Researcher: Which surface of the target, a nucleotidyltransferase from Thermococcus, does this nanobody cover?

Target sequence: MRDIIRKAIVETAEELGVEVKEIILFGSRARGDFRKDSDWDVLVVTKERIPRHVELELYKLVHRKLLFNGIKADILIISKDELEKVKDNKAYVYYYALKEGIKV

Starting nanobody: QLQLVESGGGLVQAGGSLRLSCTASGSANDMGWFRQGPGKEREFVAVIRGYGGRTYYVDSVKGRFTISRDNAKNTLYLQMNSLKSEDTAVYYCAAADGFNTFGYDYWGKGTRVTVSS

Predicted complex (target, then binder):
Amino acid sequence: MRDIIRKAIVETAEELGVEVKEIILFGSRARGDFRKDSDWDVLVVTKERIPRHVELELYKLVHRKLLFNGIKADILIISKDELEKVKDNKAYVYYYALKEGIKV
Amino acid sequence: QLQLVESGGGLVQAGGSLRLSCTASGSANDMGWFRQGPGKEREFVAVIRGYGGRTYYVDSVKGRFTISRDNAKNTLYLQMNSLKSEDTAVYYCAAADGFNTFGYDYWGKGTRVTVSS
């Protein structure tokens, strides 16, 4: 599962000219308390801020590739610099994602 | 310029329920509910993604609160059940101007929820 998720993200990012710095699994799949039908929650950290239309295309293409492989996943995308600004702020989902996340 | 108007706040007994609504002046992508209790920092409560509809909740409300949206009405909801005194706060609706943004661009003025024991 993790290898399929990583491959889908890396290949799609390359197609779109996006450099990925980190891929972090979070949520129930990272905690180990998931059910069989639990979503995969994935945080993608990019080197640079990317245009909104590229971000949407990356999300859509990865989501479609994973669904084709029977993987229901949600992808959060944030640049490295933006993540640093919000990583300690409880008003953001990113705080919780990093708290429980594991590198993929 | 997206405008967000919250409603449904009020005074409720502990263990009771409330349903908050937020009407947006147009379509939005990611939307969420946030709250600020007395003397506390603002915290996220629940978020719903614009694409795919995935929801996220802060741990303290899981199993008690349900976020939902009606895209045809541009309306976001928060069903709050089994309310506790610690849920007392001003609740804010927020919306992002794009997919997967790290922040929310538009904020409502808030609706007050008071949970009495």

Modeller: It covers a stretch of strands and the helices and loops around them. The target offers an acidic patch at D39, D41 and D74, hydrophobic side chains such as F26, L76, I78 and V93, and a helical face running from R52 through Y59 to H63. Numbering is sequential along each chain and follows no antibody scheme. All structures and binding outcomes here are computer predictions, not measurements.

Researcher: What happens with R54Y and D97Y together in the binder?

Modeller: The pair is expected to reduce affinity. In the start, binder R54 forms salt bridges with target D39 and D41, as binder D97 does with target R52. Neutral tyrosines cannot keep those charge pairings, but the design has no reliable pose, and this comparison cannot separate the mutations.

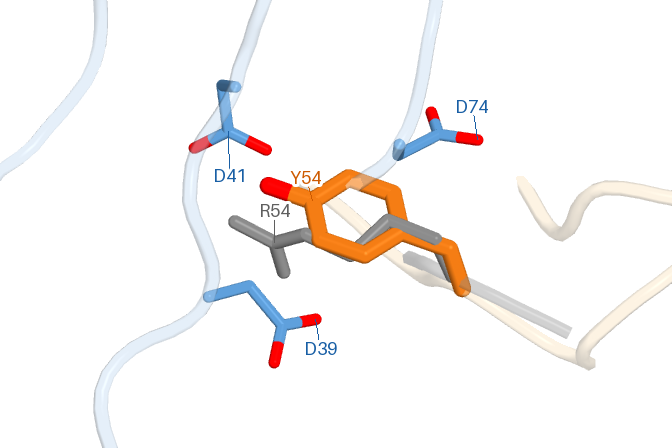
R54Y overlaid on the earlier pose, with the old side chain in gray, the new in orange, and target D39, D41 and D74 in blue. Throughout, dashed lines are the polar contacts of just the one model drawn; the text follows the consensus of the predictions, so the two can differ.

Researcher: And Y51H with N100D?

Modeller: This too is expected to reduce affinity. Binder Y51 lies against target Y59, K60 and H63, and binder N100 against target E55. The new contacts are uncertain. Histidine offers a smaller ring and aspartate may repel E55, so either could contribute.

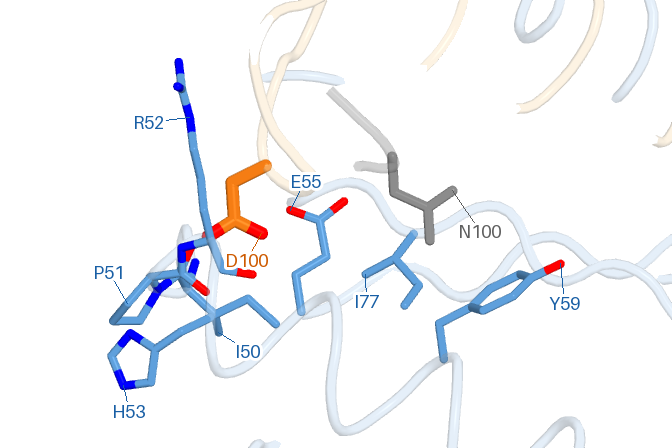
N100D on the earlier pose, near target R52, E55 and Y59.

Researcher: What does D97E do?

Modeller: It should leave predicted affinity about the same, so it is not kept. The salt bridge to target R52 gives way to a glancing contact, and binder F102 loses contact with target Y94. That salt bridge therefore seems dispensable.

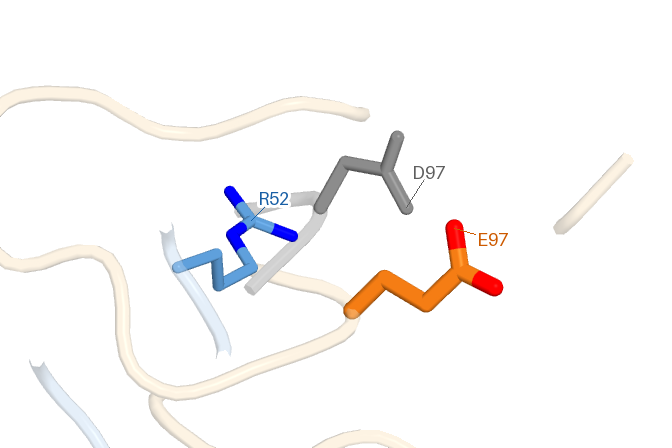
D97E beside target R52.

Researcher: How about T101V?

Modeller: Affinity is expected to hold steady. Binder T101 only grazes target Y94, whereas valine, with a methyl replacing the hydroxyl, rests against it. Binder Y56 also gains contact with target L76. The added packing brings no clear benefit, and the start remains the best design so far.

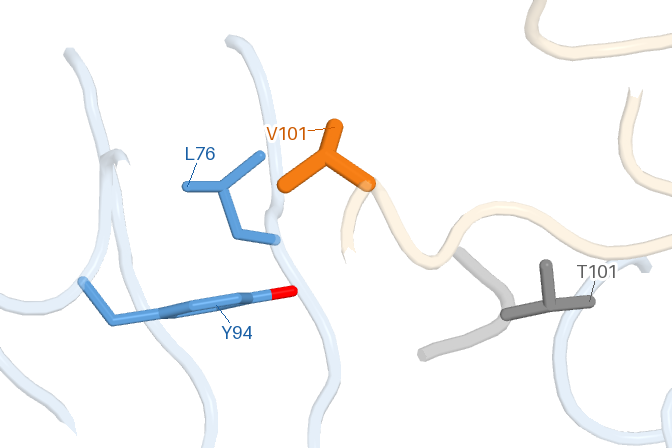
T101V near target L76 and Y94, with the old binder overlaid on the new pose.

Researcher: What comes of Y51R?

Modeller: Arginine is expected to reduce affinity. Tyrosine's packing along the target helix is replaced by no dependable arrangement. A positive charge may sit poorly near target K60 and R64.

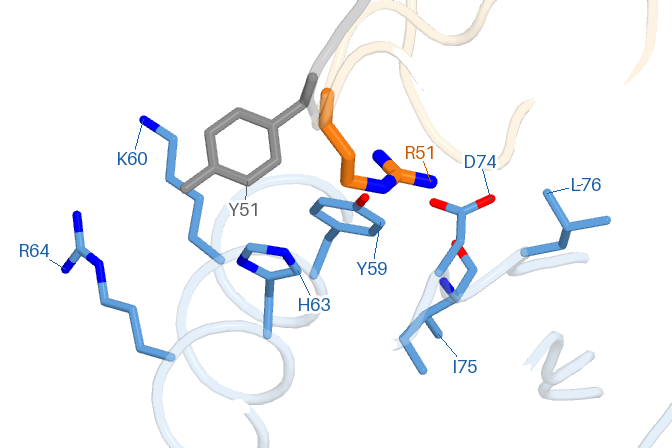
Y51R on the earlier pose, near target Y59, K60, H63 and R64.

Researcher: And F102Y?

Modeller: The added hydroxyl is expected to reduce affinity. Binder F102 nestles among target I78, E82, V86, Y92 and Y94. The tyrosine cannot be placed with confidence, but this largely hydrophobic pocket may lack the room or a well-positioned partner for a hydroxyl.

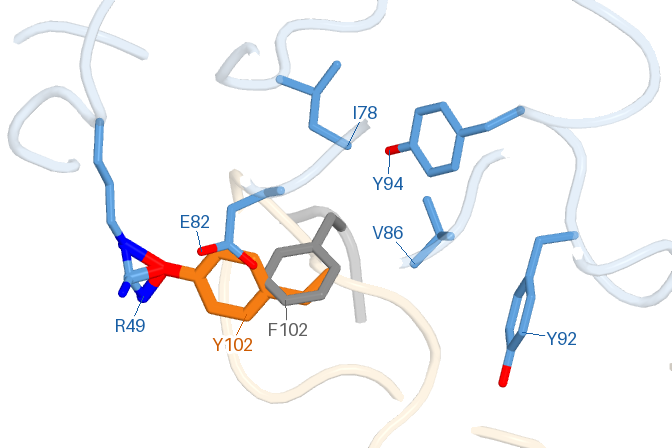
F102Y among target I78, E82, V86, Y92 and Y94.

Researcher: How does Y56I fare?

Modeller: Reduced affinity is expected. Binder Y56 touches target F26, D41 and V93 and hydrogen bonds to D41 and D74. Isoleucine's placement is unresolved, but it has neither ring nor hydroxyl, which probably suits this partly greasy, partly acidic spot less well.

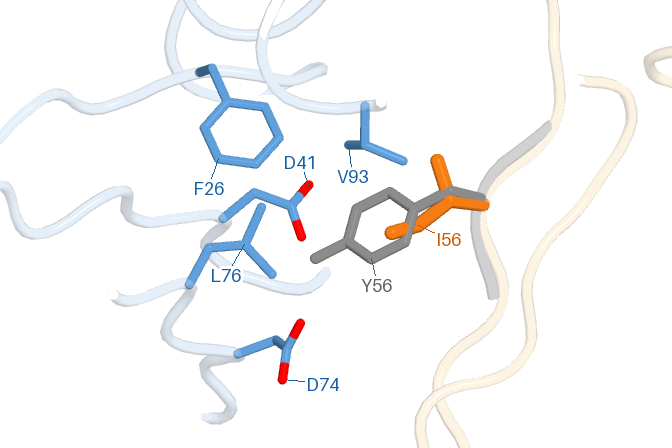
Y56I on the earlier pose, near target F26, D41, D74 and V93.

Researcher: What about Y51G?

Modeller: It is expected to reduce affinity, and no clear binding mode emerges. Glycine leaves no side chain to lean on target Y59, K60 and H63, and it may also loosen the binder's loop.

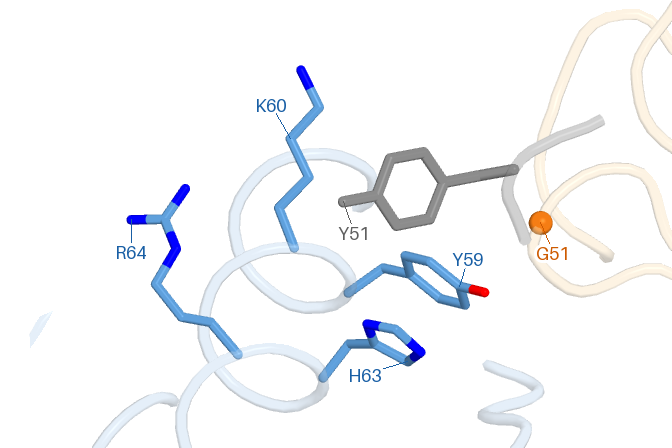
Y51G beside target Y59, K60, H63 and R64.

Researcher: What is the effect of G98P?

Modeller: Proline here is expected to reduce affinity. Binder G98 only brushes target R52, and the variant's pose is uncertain, so contacts explain little. The loop may depend on glycine's small size or backbone freedom.

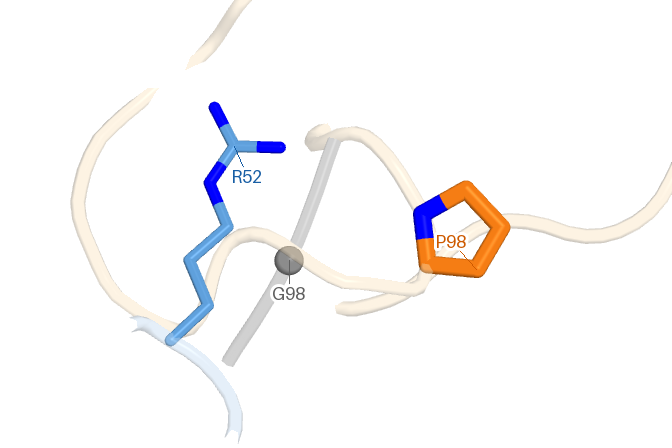
G98P on the earlier pose, beside target R52.

Researcher: Suppose R54K comes with Y56W.

Modeller: Together they are expected to reduce affinity, with neither new side chain reliably placed. Lysine keeps the charge facing target D39 and D41 but lacks arginine's forked tip. Tryptophan is bulkier than tyrosine and lacks its hydroxyl for bonding to target D41 and D74. Either change could be responsible.

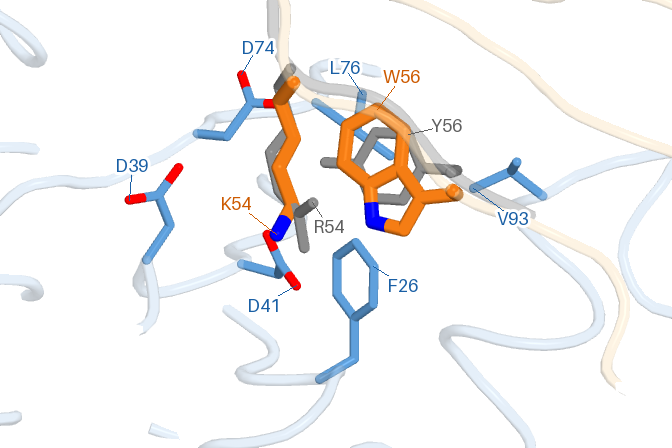
Y56W and R54K near target F26, D39, D41, D74 and V93.

Researcher: And R54Y alone?

Modeller: This mutation is expected to enhance affinity, and it gives the best design so far. The salt bridges go, but binder Y54 still touches target D39 and D74 and now reaches H63, K72 and A73, hydrogen bonding to H63 and the A73 backbone. That broader fit apparently outweighs the lost charge pairing and a lost contact between binder F102 and target Y94. It also points to D97Y as the liability in the earlier pair.

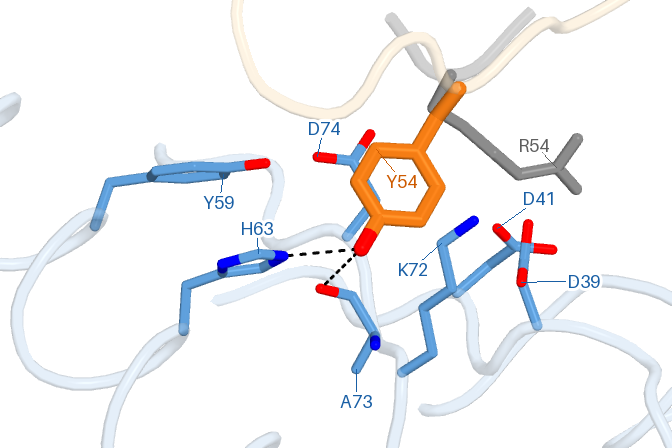
R54Y among target D39, H63, K72, A73 and D74.

Researcher: With Y54 carried forward, what do Y51I and F99H do?

Modeller: They are expected to reduce affinity sharply. In the best design so far, binder Y51 lies along target Y59, K60 and H63, with a backbone hydrogen bond to Y59, while binder F99 covers target E55, L56 and Y59. The variant has no trustworthy pose. Changing both residues may loosen the hold on this helix, though neither can be blamed alone.

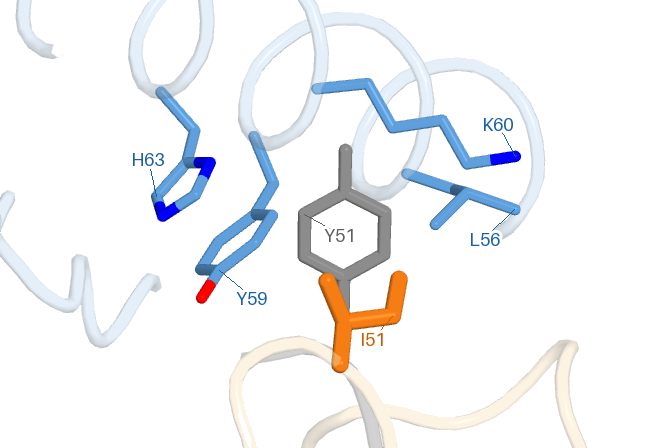
Y51I on the earlier pose, near target L56, Y59, K60 and H63.

Researcher: How about G98E?

Modeller: A large reduction in affinity is expected. Glycine's faint contact with target R52 might suggest an opening for a salt bridge, but glutamate finds no settled position. As with proline, the loop may not accommodate a replacement for glycine.

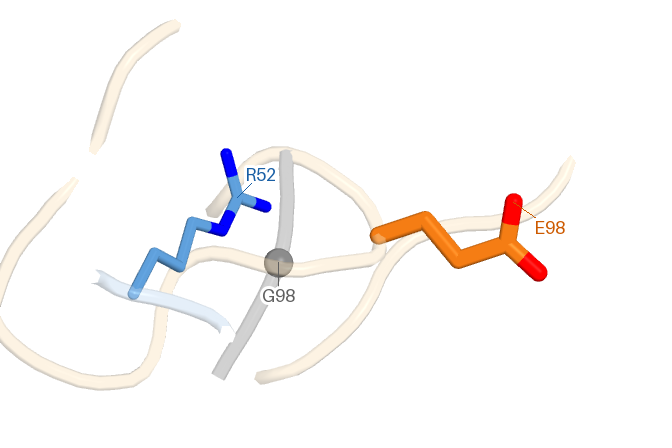
G98E on the earlier pose, beside target R52.

Researcher: What follows from Y54R with F102L?

Modeller: This design is expected to reduce affinity. Binder R54 regains salt bridges to target D39 and D41 but gives up H63, K72 and A73. Binder L102 keeps phenylalanine's contacts with target I78, E82 and V86 and adds Y92, while binder R49 gains a hydrogen bond to the target's I75 backbone. Losing Y54 is a likely cause, given R54Y alone, but leucine's share is unknown.

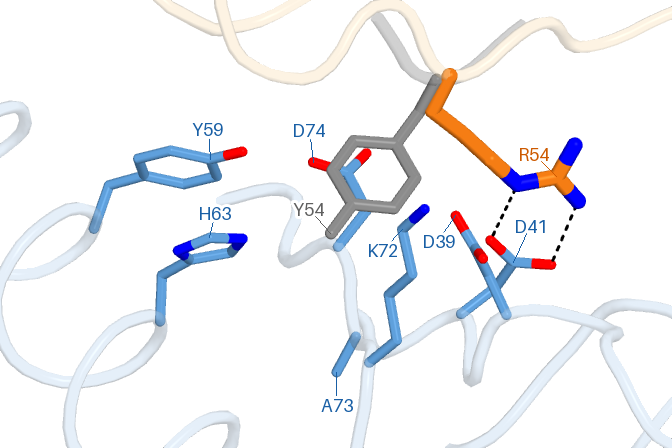
Y54R among target D39, D41, H63, A73 and D74.

Researcher: And V47Y with Y51I?

Modeller: The combination is expected to enhance affinity, so both mutations join Y54 in the best design so far. Binder V47 has no consistent contact in the preceding best, whereas Y47 lies against target D74, L76 and V93 and hydrogen bonds to D74. Binder I51 retains only the packing against target Y59.

Elsewhere, binder E43 meets target K90, and binder R49 and Y56 gain hydrogen bonds to the target's I75 backbone and E100, respectively. Binder Y56 lets go of target D41, and binder Y54 loses its bond to target A73. Y47 plausibly fills unused space, but no design tests it alone.

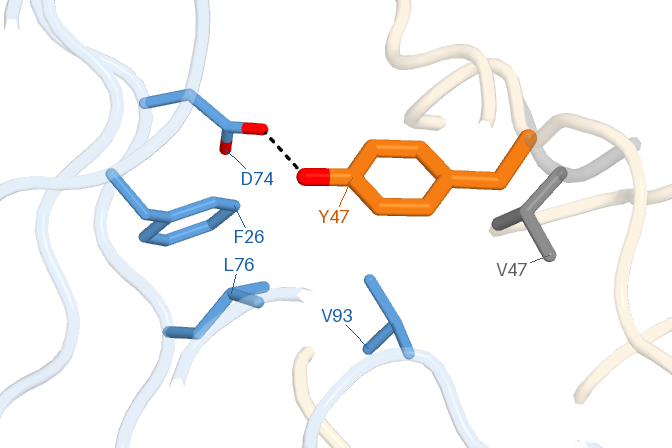
V47Y near target F26, D74, L76 and V93.

Researcher: What does Y54R do by itself in this design?

Modeller: It is expected to reduce affinity greatly. Binder Y54 spans target D39, H63 and K72 through D74, with a hydrogen bond to H63, while arginine yields no convincing pose. Charge complementarity seems a poor substitute for the ring's fit.

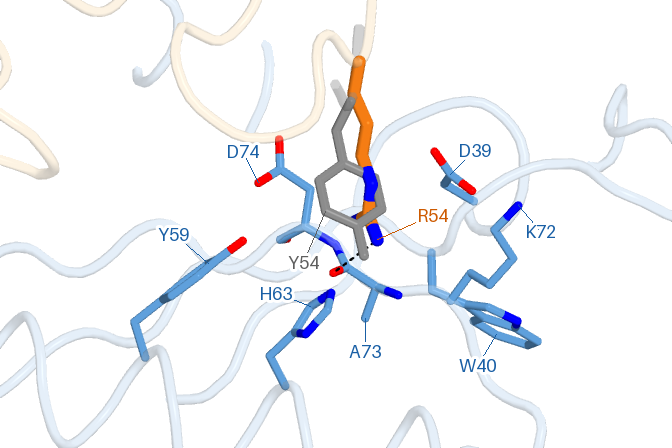
Y54R near target D39, H63, K72, A73 and D74.

Researcher: And Y54E?

Modeller: Again, a steep reduction in affinity is predicted. Its contacts are unresolved, but glutamate removes the ring and brings a negative charge toward target D39 and D74, which probably repel it.

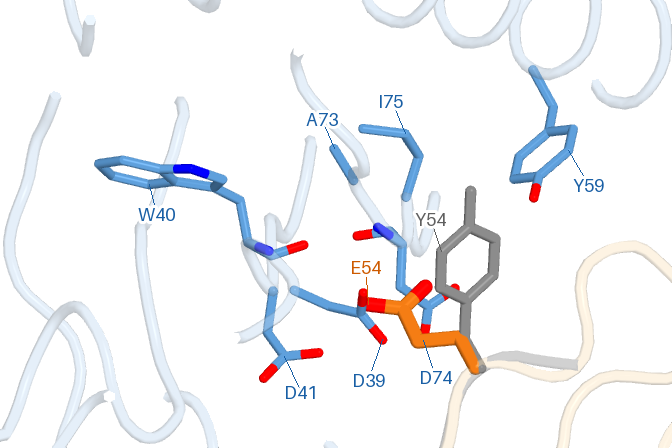
Y54E on the earlier pose, near target D39, D41, A73 and D74.

Researcher: What about R49I in the binder?

Modeller: That is expected to reduce affinity severely. Binder R49 forms a salt bridge with target D74 and a hydrogen bond to the target's I75 backbone. Isoleucine's side chain can supply neither, and the design cannot be placed reliably. This spot appears to need a long, positive hydrogen bond donor.

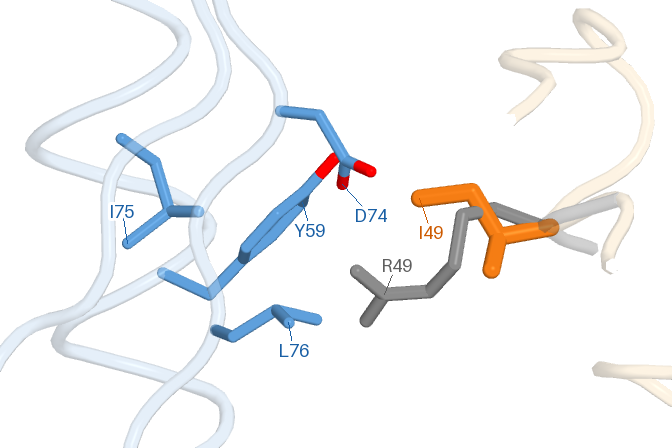
R49I on the earlier pose, near target Y59, D74, I75 and L76.

Researcher: How does G103Y fare?

Modeller: It is expected to enhance affinity and is kept. Binder G103 only skims target Y92, whereas tyrosine rests against target E82 and hydrogen bonds to it. Binder R49 and F102 gain contacts with target Y59 and Y92, respectively, and binder Y54 recovers its bond to the target's A73 backbone. The ring seems to extend the interface without crowding its neighbors.

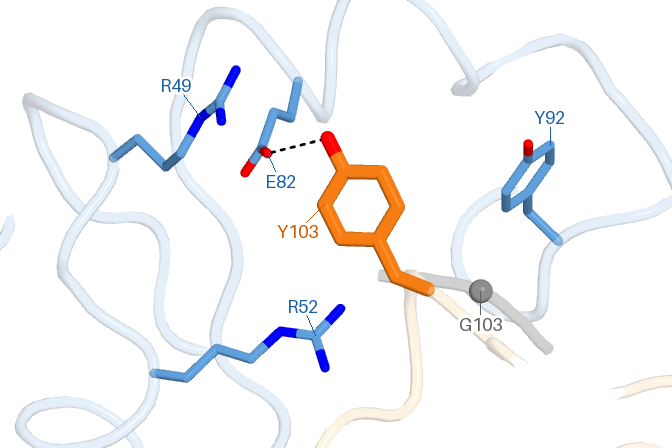
G103Y near the target's R49, R52, E82 and Y92.

Researcher: Which design is best overall?

Modeller: The one carrying V47Y, Y51I, R54Y and G103Y, whose predicted affinity is far better than the start's.

Final nanobody: QLQLVESGGGLVQAGGSLRLSCTASGSANDMGWFRQGPGKEREFVAYIRGIGGYTYYVDSVKGRFTISRDNAKNTLYLQMNSLKSEDTAVYYCAAADGFNTFYYDYWGKGTRVTVSS

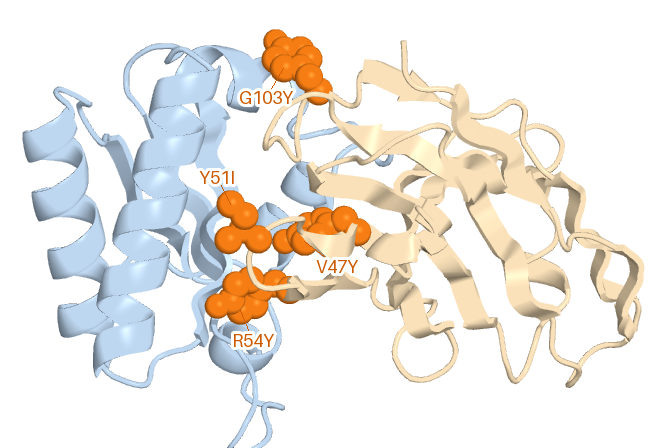
The whole final complex, with the target in pale blue, the binder in pale orange, and side chains that differ from the start as orange spheres.

Researcher: So what does this target want from a binder?

Modeller: The predictions favor tyrosines that combine packing with hydrogen bonding, grouped around a salt bridge from binder R49 to target D74. Binder Y54 reaches target H63 and A73, binder Y47 covers target D74, L76 and V93, and binder Y56 lies against target F26, V93 and Y96 while bonding to E100.

Further out, they favor hydrophobic F102 by target I78 and Y92, with binder Y103 engaging target E82. Binder I51 and F99 cover the target helix around Y59, although isoleucine is supported only alongside Y47.

In the binder, the predictions argue against a charged residue at 54, isoleucine at 49 or 56, arginine or glycine at 51, tyrosine at 97 or 102, and proline or glutamate in place of G98. Even on this acidic patch the preference is local, with arginine favored at 49 and a neutral tyrosine at 54.